The starting design is a 92-residue helical minibinder that rests its third helix against the target, a DUF5329 domain-containing protein from Pseudoalteromonas.

Target sequence: MKFYLVMFILLNATYSLKSIASTAAEIQHLLTFIEMSHCQYERNGSLHSAYDAKQHISKKYHYYQDDIESAEDFIRLTASKSSLSGKPYLIHCRNSKPTKSSEWLLLELKAFRKQKK

Starting binder: HKLTARERERIARRVRERNDRLLRDLRRRAGRAGSIPIAEMKREFAAFAGRIYEELSREVGEENRLFVEFIPTDLKDMFDALVDEVRAARAA

A model of the two together, with the target as the first chain:
Amino acid sequence: MKFYLVMFILLNATYSLKSIASTAAEIQHLLTFIEMSHCQYERNGSLHSAYDAKQHISKKYHYYQDDIESAEDFIRLTASKSSLSGKPYLIHCRNSKPTKSSEWLLLELKAFRKQKK
Amino acid sequence: HKLTARERERIARRVRERNDRLLRDLRRRAGRAGSIPIAEMKREFAAFAGRIYEELSREVGEENRLFVEFIPTDLKDMFDALVDEVRAARAA
């Protein structure tokens, strides 16, 4: 009885810590990916540098931090659309048609998870 | 207390409606007859954005300061897009 309860508690505790560390690493990867992209962010009809976009998204991350439990939450709450206008953020990369920021970041997240072993 | 998602949405809708009225008025006045100078558009927008910031700062607690700051940022994006539209039209 005591042995199985302790094992159950320990297994749940380690799973929770691994999940938290994995999410933080994923979010930091996405922030770096945005900053290093050399793409422009279209927000509310105006273009912004990758640096300015990363700074703005980082401020949102700080504000929404308690509501963010996954990298998907991070993307949805900080990097997908304007709260004021509802317009999706668009990414303008060289030699590419504009794409939604949410789709662009979800693809990178998928690639990042695939590379981790 | 920190604003809920519903409270943030309500504030955003209210501010968006006021901003849409301002931008429609500025777009109309930037037209052929009685063209408003861009400098005057900027002064009117700055006054509006400042009033919104002051109103929201009084309405919400200090823990929501970053949210209050997001609003003028979004307003300026929309205003800058209008200014670009006006400049392009006048250059044609």

The binder's Leu66, Phe67 and Phe70 gather around Tyr63 on a target helix. Further along, its Asp74, Leu75, Asp77 and Met78 meet the target loops carrying Asn44 and Leu84, with support from the binder's first helix. All structures and binding outcomes here are computed predictions, not measurements. Each step edits the parent sequence, meaning the best design so far.

## Step 1: Phe70Tyr

Binder Phe70 lies against target Lys59, Lys60 and Tyr63. Is Phe70Tyr harmful or helpful?

Harmful, the prediction says. Tyr70 keeps target Lys60 and hydrogen-bonds to Tyr64, but leaves Lys59 and Tyr63. The new bond probably cannot repay the lost packing.

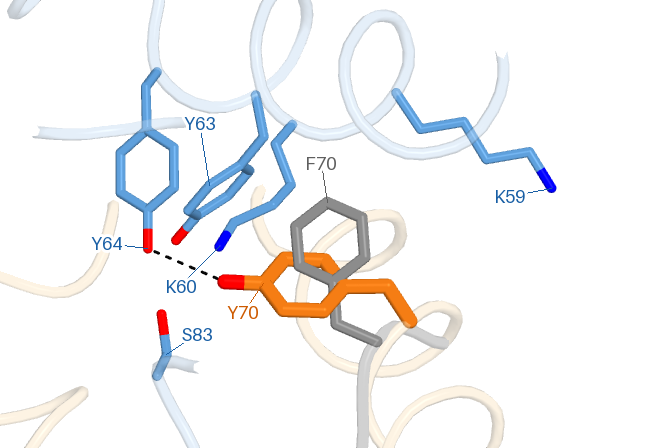
Phe70Tyr, with the old side chain gray, the new one orange, and target Lys59, Lys60, Tyr63, Tyr64 and Ser83 blue. Dashes in these pictures mark polar contacts in a single prediction; the text follows the consensus of the predictions, so the two can differ.

## Step 2: Lys42Glu

Lys42, in the binder's second helix, has no lasting target contact. What happens to binding if we go with Lys42Glu?

It is predicted to improve, and the edit joins the parent sequence. Glu42 also stays off the target, so contacts do not explain why reversing the charge helps.

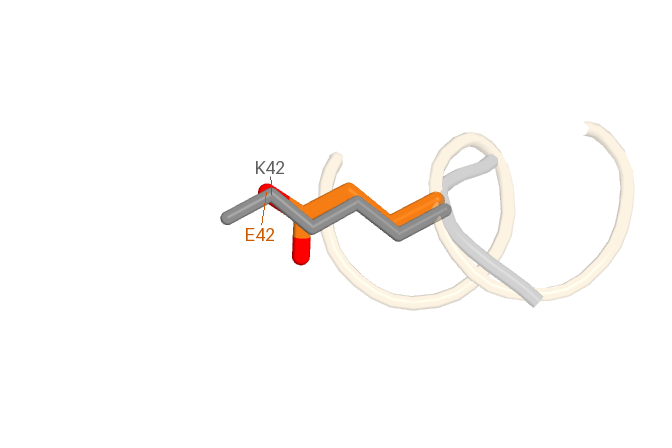
Lys42Glu, with no target residue near enough to draw.

## Step 3: Leu66Met + Phe67Ile

In the binder's third helix, Leu66 touches target His62 and Tyr63, and Phe67 also meets Tyr63. True or false: Leu66Met + Phe67Ile would favor binding?

False; modelled binding weakens. Both replacements reach target Tyr63, while Met66 trades His62 for Lys59. Binder Arg16 and Asp74 gain loop contacts, but a poorer fit around target Tyr63 may outweigh them.

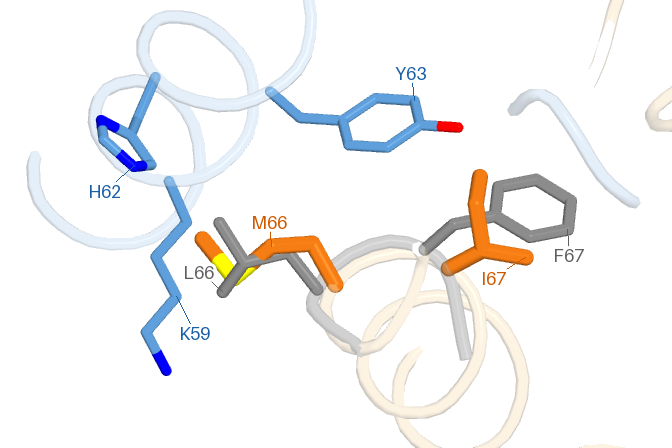
Leu66Met + Phe67Ile beside target Lys59, His62 and Tyr63.

## Step 4: Glu63Ala + Asp77His

The binder's loop residue Glu63 grazes target Tyr63, while its Asp77 forms a salt bridge with target Arg43 and hydrogen bonds with Asn44, Ser46 and His48. Is Glu63Ala + Asp77His harmful or helpful?

Very harmful in the prediction, which cannot place the binder reliably. Losing the aspartate's charge and polar network is the likelier cause, though neither edit is tested alone.

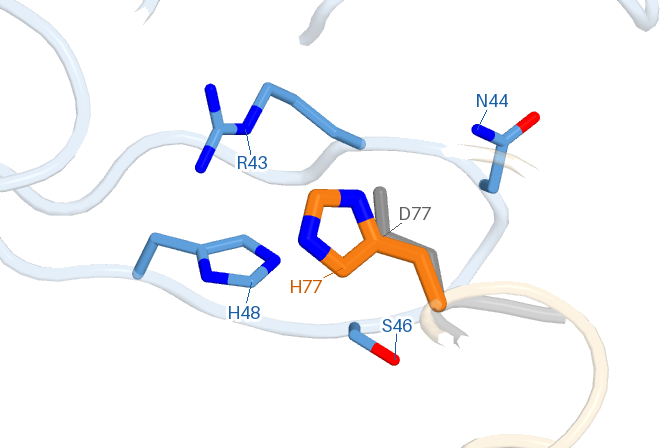
Asp77His with target Arg43, Asn44, Ser46 and His48.

## Step 5: Phe67Met

Binder Phe67 leans on target Tyr63. What happens if we go with Phe67Met alone?

Predicted binding gets weaker. Met67 still meets target Tyr63, binder Asn64 adds packing there, and binder Glu69 forms a salt bridge with target Lys59. The tyrosine may prefer a flat, rigid ring to a flexible chain.

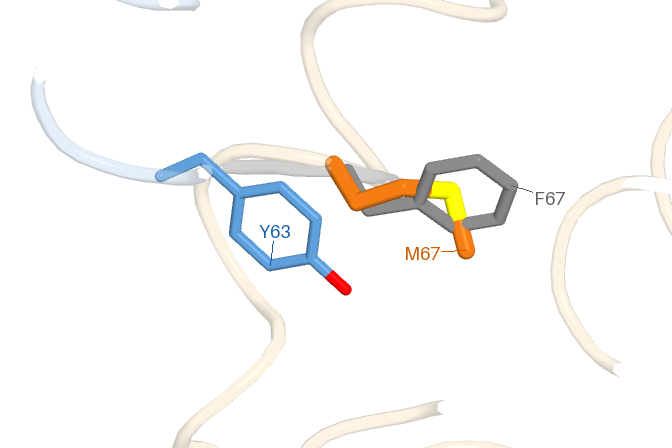
Phe67Met next to target Tyr63.

## Step 6: Asp74Pro + Leu75Arg

Binder Asp74 hydrogen-bonds to target Asn44 and Ser82 and, like neighboring Leu75, touches target Leu84. True or false: Asp74Pro + Leu75Arg would improve on the parent sequence?

False; computed binding falls sharply, and no dependable arrangement emerges. Proline could distort the helix and remove hydrogen bonds, while arginine would bring charge to a greasy contact.

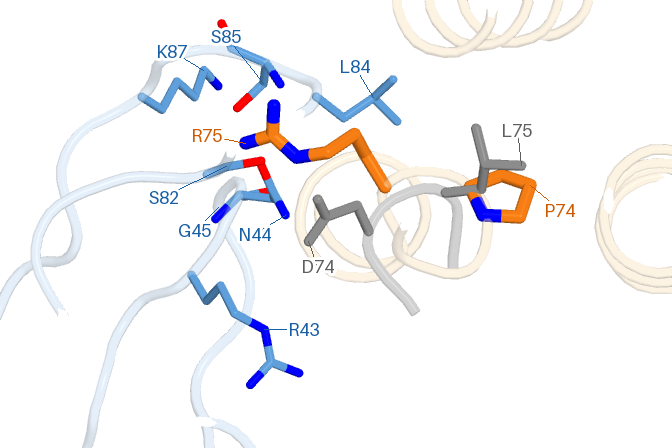
Asp74Pro + Leu75Arg laid onto the parent's pose, near target Asn44, Ser82, Leu84 and their neighbors.

## Step 7: Phe67Ala + Leu75Lys

The binder's Phe67 and Leu75 rest on target Tyr63 and Leu84, respectively. Does Phe67Ala + Leu75Lys hurt or help?

It is predicted to hurt badly, leaving the binder's placement uncertain. Removing a ring and replacing a leucine with a charged residue plausibly undermines both hydrophobic patches at once.

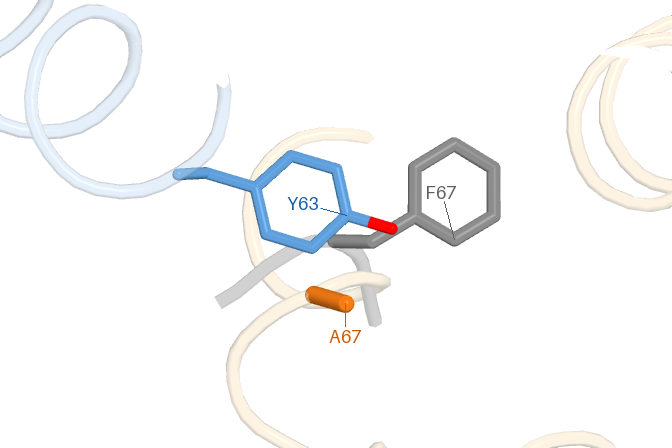
Phe67Ala laid onto the parent's pose, beside target Tyr63.

## Step 8: Asp25Asn

Asp25, in the binder's first helix, makes no consistent contact with the target. What happens to binding with Asp25Asn?

Nothing really; the prediction is roughly unchanged, and the parent sequence stays. Asn25 is equally uninvolved, suggesting that this charge matters little.

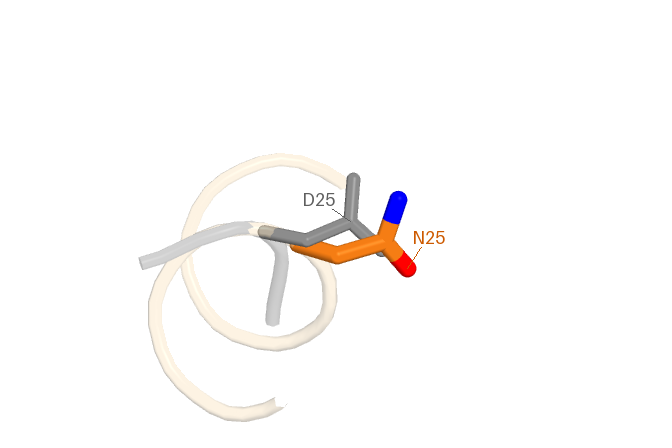
Asp25Asn, with no target residue within drawing range.

## Step 9: Glu40Asp

Glu40, in the binder's second helix, sits outside the interface. True or false: Glu40Asp would favor binding?

False; expected binding is about the same, so the edit is dropped. Asp40 keeps the charge and stays off the target. A new hydrogen bond from binder Arg16 to the backbone of target Ser85 brings no evident benefit.

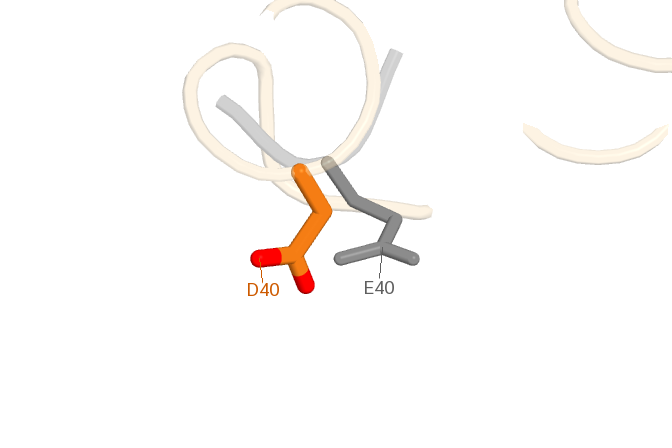
Glu40Asp, with no target residue close enough to show.

## Step 10: Met78Ser

Binder Met78 nestles against target Asn44, Leu84 and Ser85. Is Met78Ser harmful or helpful?

Very harmful, going by the prediction. Ser78 merely brushes target Asn44. A short, polar serine seems unable to fill the space that methionine occupies between these loops.

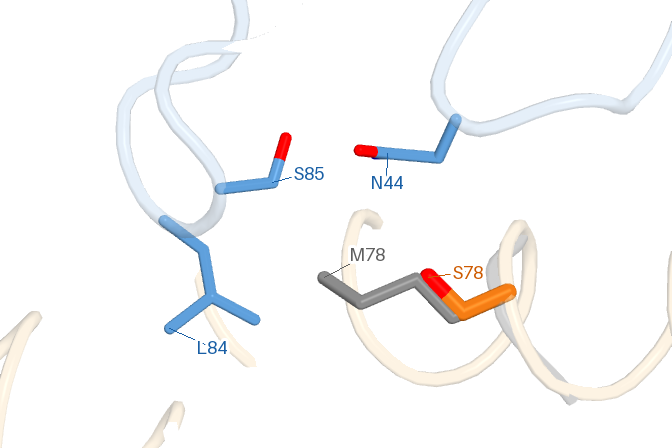
Met78Ser among target Asn44, Leu84 and Ser85.

## Step 11: Asn64Trp

Asn64, in the loop before the binder's third helix, hydrogen-bonds to target Tyr63. What happens if we choose Asn64Trp?

Modelled binding gets weaker. Trp64 only skims that tyrosine, and binder Asp77 loses its packing against target Arg43. Bulk appears to be a poor substitute for a well-placed hydrogen bond.

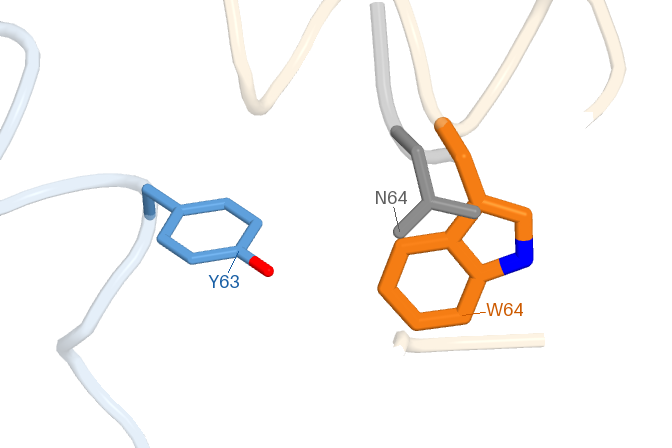
Asn64Trp beside target Tyr63.

## Step 12: Ala12Val + Leu66Gln

Ala12, in the binder's first helix, touches target Leu84, and binder Leu66 contacts target His62 and Tyr63. True or false: Ala12Val + Leu66Gln would strengthen binding?

False; predicted binding hardly moves, and neither edit is kept. Val12 retains target Leu84, while Gln66 keeps Tyr63 but loses His62. Both positions look fairly tolerant, although opposing effects could be cancelling.

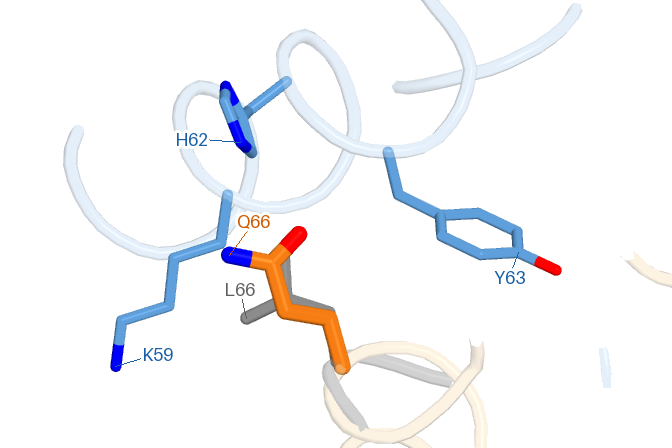
Leu66Gln with target Lys59, His62 and Tyr63.

## Step 13: Phe70Tyr again

Binder Phe70 still lies against target Lys59, Lys60 and Tyr63. Is Phe70Tyr harmful or helpful now that the parent sequence carries Glu42?

Harmful, and the computed loss is large this time. Tyr70 again keeps target Lys60 and bonds to Tyr64 at the expense of its other packing. New salt bridges from binder Lys2 and Arg8 to target Asp66 and Asp67, respectively, apparently cannot compensate.

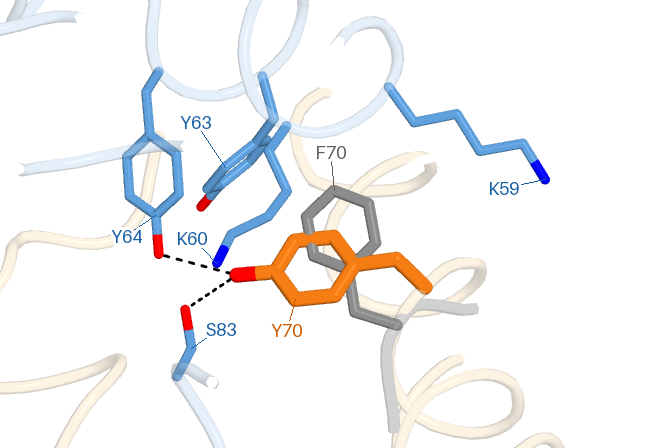
Phe70Tyr amid target Lys59, Lys60, Tyr63, Tyr64 and Ser83.

## Step 14: Pro72Gln + Asp84Ser

Pro72 and Asp84 belong to the binder's third helix, but neither steadily engages the target. What happens to binding with Pro72Gln + Asp84Ser?

It is predicted to improve greatly, and both edits enter the parent sequence. Neither new residue engages the target either. However, binder Glu69 gains a salt bridge to target Lys59, and binder Ile71 and Thr73 settle against target Leu84 and His56, respectively. Packing is lost between binder Ala12 and target Leu84, and between binder Asp77 and target Arg43.

Proline interrupts a helix's backbone hydrogen bonding, so replacing it may let this helix seat better. The contribution of Asp84Ser cannot be separated out, though.

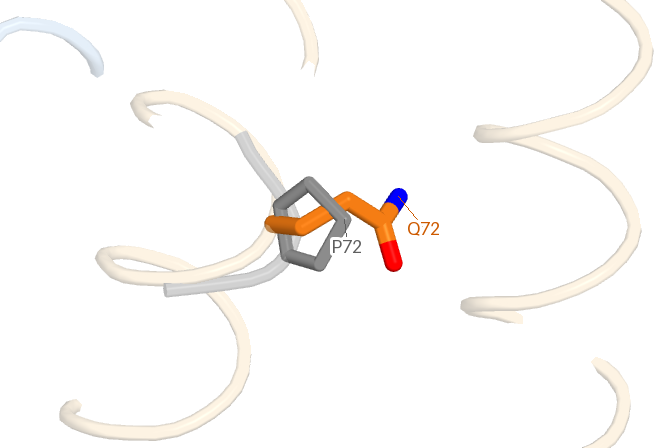
Pro72Gln, with no target residue near enough to appear.

## Step 15: Phe70Asn + Met78Ala

Binder Phe70 covers target Lys59, Lys60 and Tyr63, while binder Met78 meets target Asn44, Leu84 and Ser85. True or false: Phe70Asn + Met78Ala would favor binding?

False; it is expected to weaken binding severely. Asn70 touches target Lys60 and hydrogen-bonds to His56 and Ser83, while Ala78 scarcely reaches Asn44. The new polar contacts probably cannot replace so much hydrophobic surface.

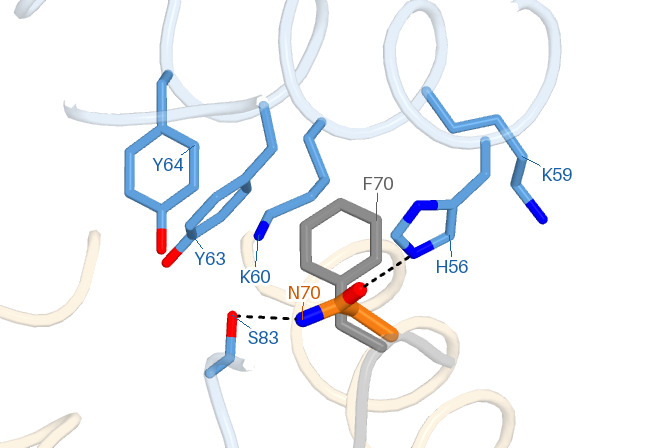
Phe70Asn with target His56, Lys59, Lys60, Tyr63, Tyr64 and Ser83.

## Step 16: Asp74Glu

Binder Asp74 now hydrogen-bonds to target Asn44, Ser82 and the backbone of Ser83 and Leu84. Is Asp74Glu harmful or helpful?

Harmful, according to the prediction. Glu74 reaches target His56 and Tyr89 and forms a salt bridge with Lys60, but abandons Asn44. Among other shifts, binder Arg16 lets go of target Leu84. The shorter aspartate likely fits these loops better.

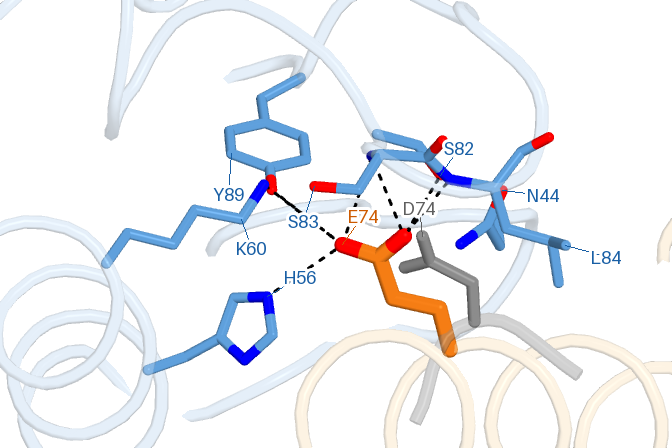
Asp74Glu surrounded by target Asn44, His56, Lys60, Ser82, Ser83, Leu84 and Tyr89.

## Step 17: Leu3Phe + Ala81Arg

Leu3, in the binder's opening loop, grazes target Tyr63, and Ala81, in its third helix, rests on target Gly45. What happens if we go with Leu3Phe + Ala81Arg?

Very little in the prediction, so the parent sequence stands. Phe3 remains marginal, Arg81 adds a hydrogen bond to the backbone of target Gly45, and binder Ala12 regains target Leu84. These edge positions may simply have room for larger residues.

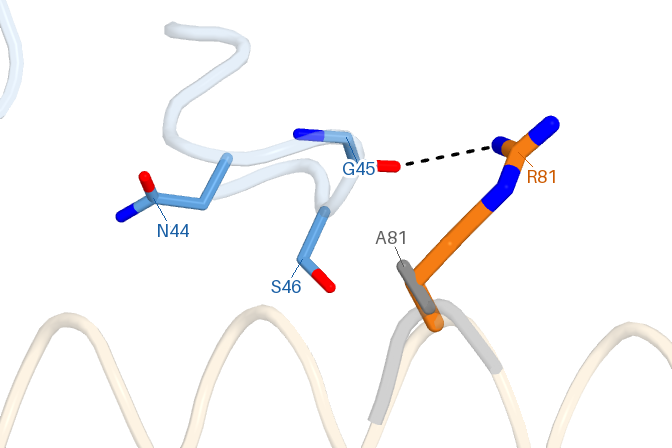
Ala81Arg beside target Asn44, Gly45 and Ser46.

## What this target wants

The best design carries Lys42Glu + Pro72Gln + Asp84Ser and is predicted to bind far better than the start.

Final binder: HKLTARERERIARRVRERNDRLLRDLRRRAGRAGSIPIAEMEREFAAFAGRIYEELSREVGEENRLFVEFIQTDLKDMFDALVSEVRAARAA

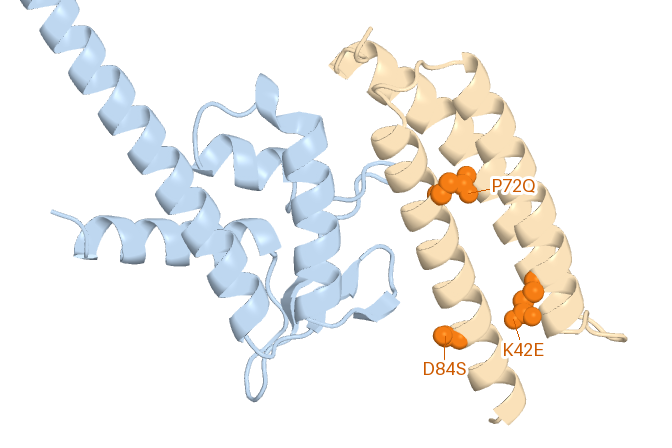
The final complex, with the target pale blue, the binder pale orange, and Lys42Glu, Pro72Gln and Asp84Ser as orange spheres.

Around target Tyr63, the predictions favor phenylalanine at binder positions 67 and 70, supported by a hydrogen-bonding Asn64. Around target Leu84, they favor substantial hydrophobic side chains, clearly binder Met78 and probably Leu75. The polar anchors are binder Asp74, whose short reach suits target Asn44 and Ser82, and probably binder Asp77, whose charge complements target Arg43.

The predictions discourage shrinking the hydrophobic anchors, adding a hydroxyl at binder position 70 or lengthening the acid at 74, even when new hydrogen bonds appear. They favor preserving the contact face and making edits away from it, possibly including the removal of proline from the binding helix.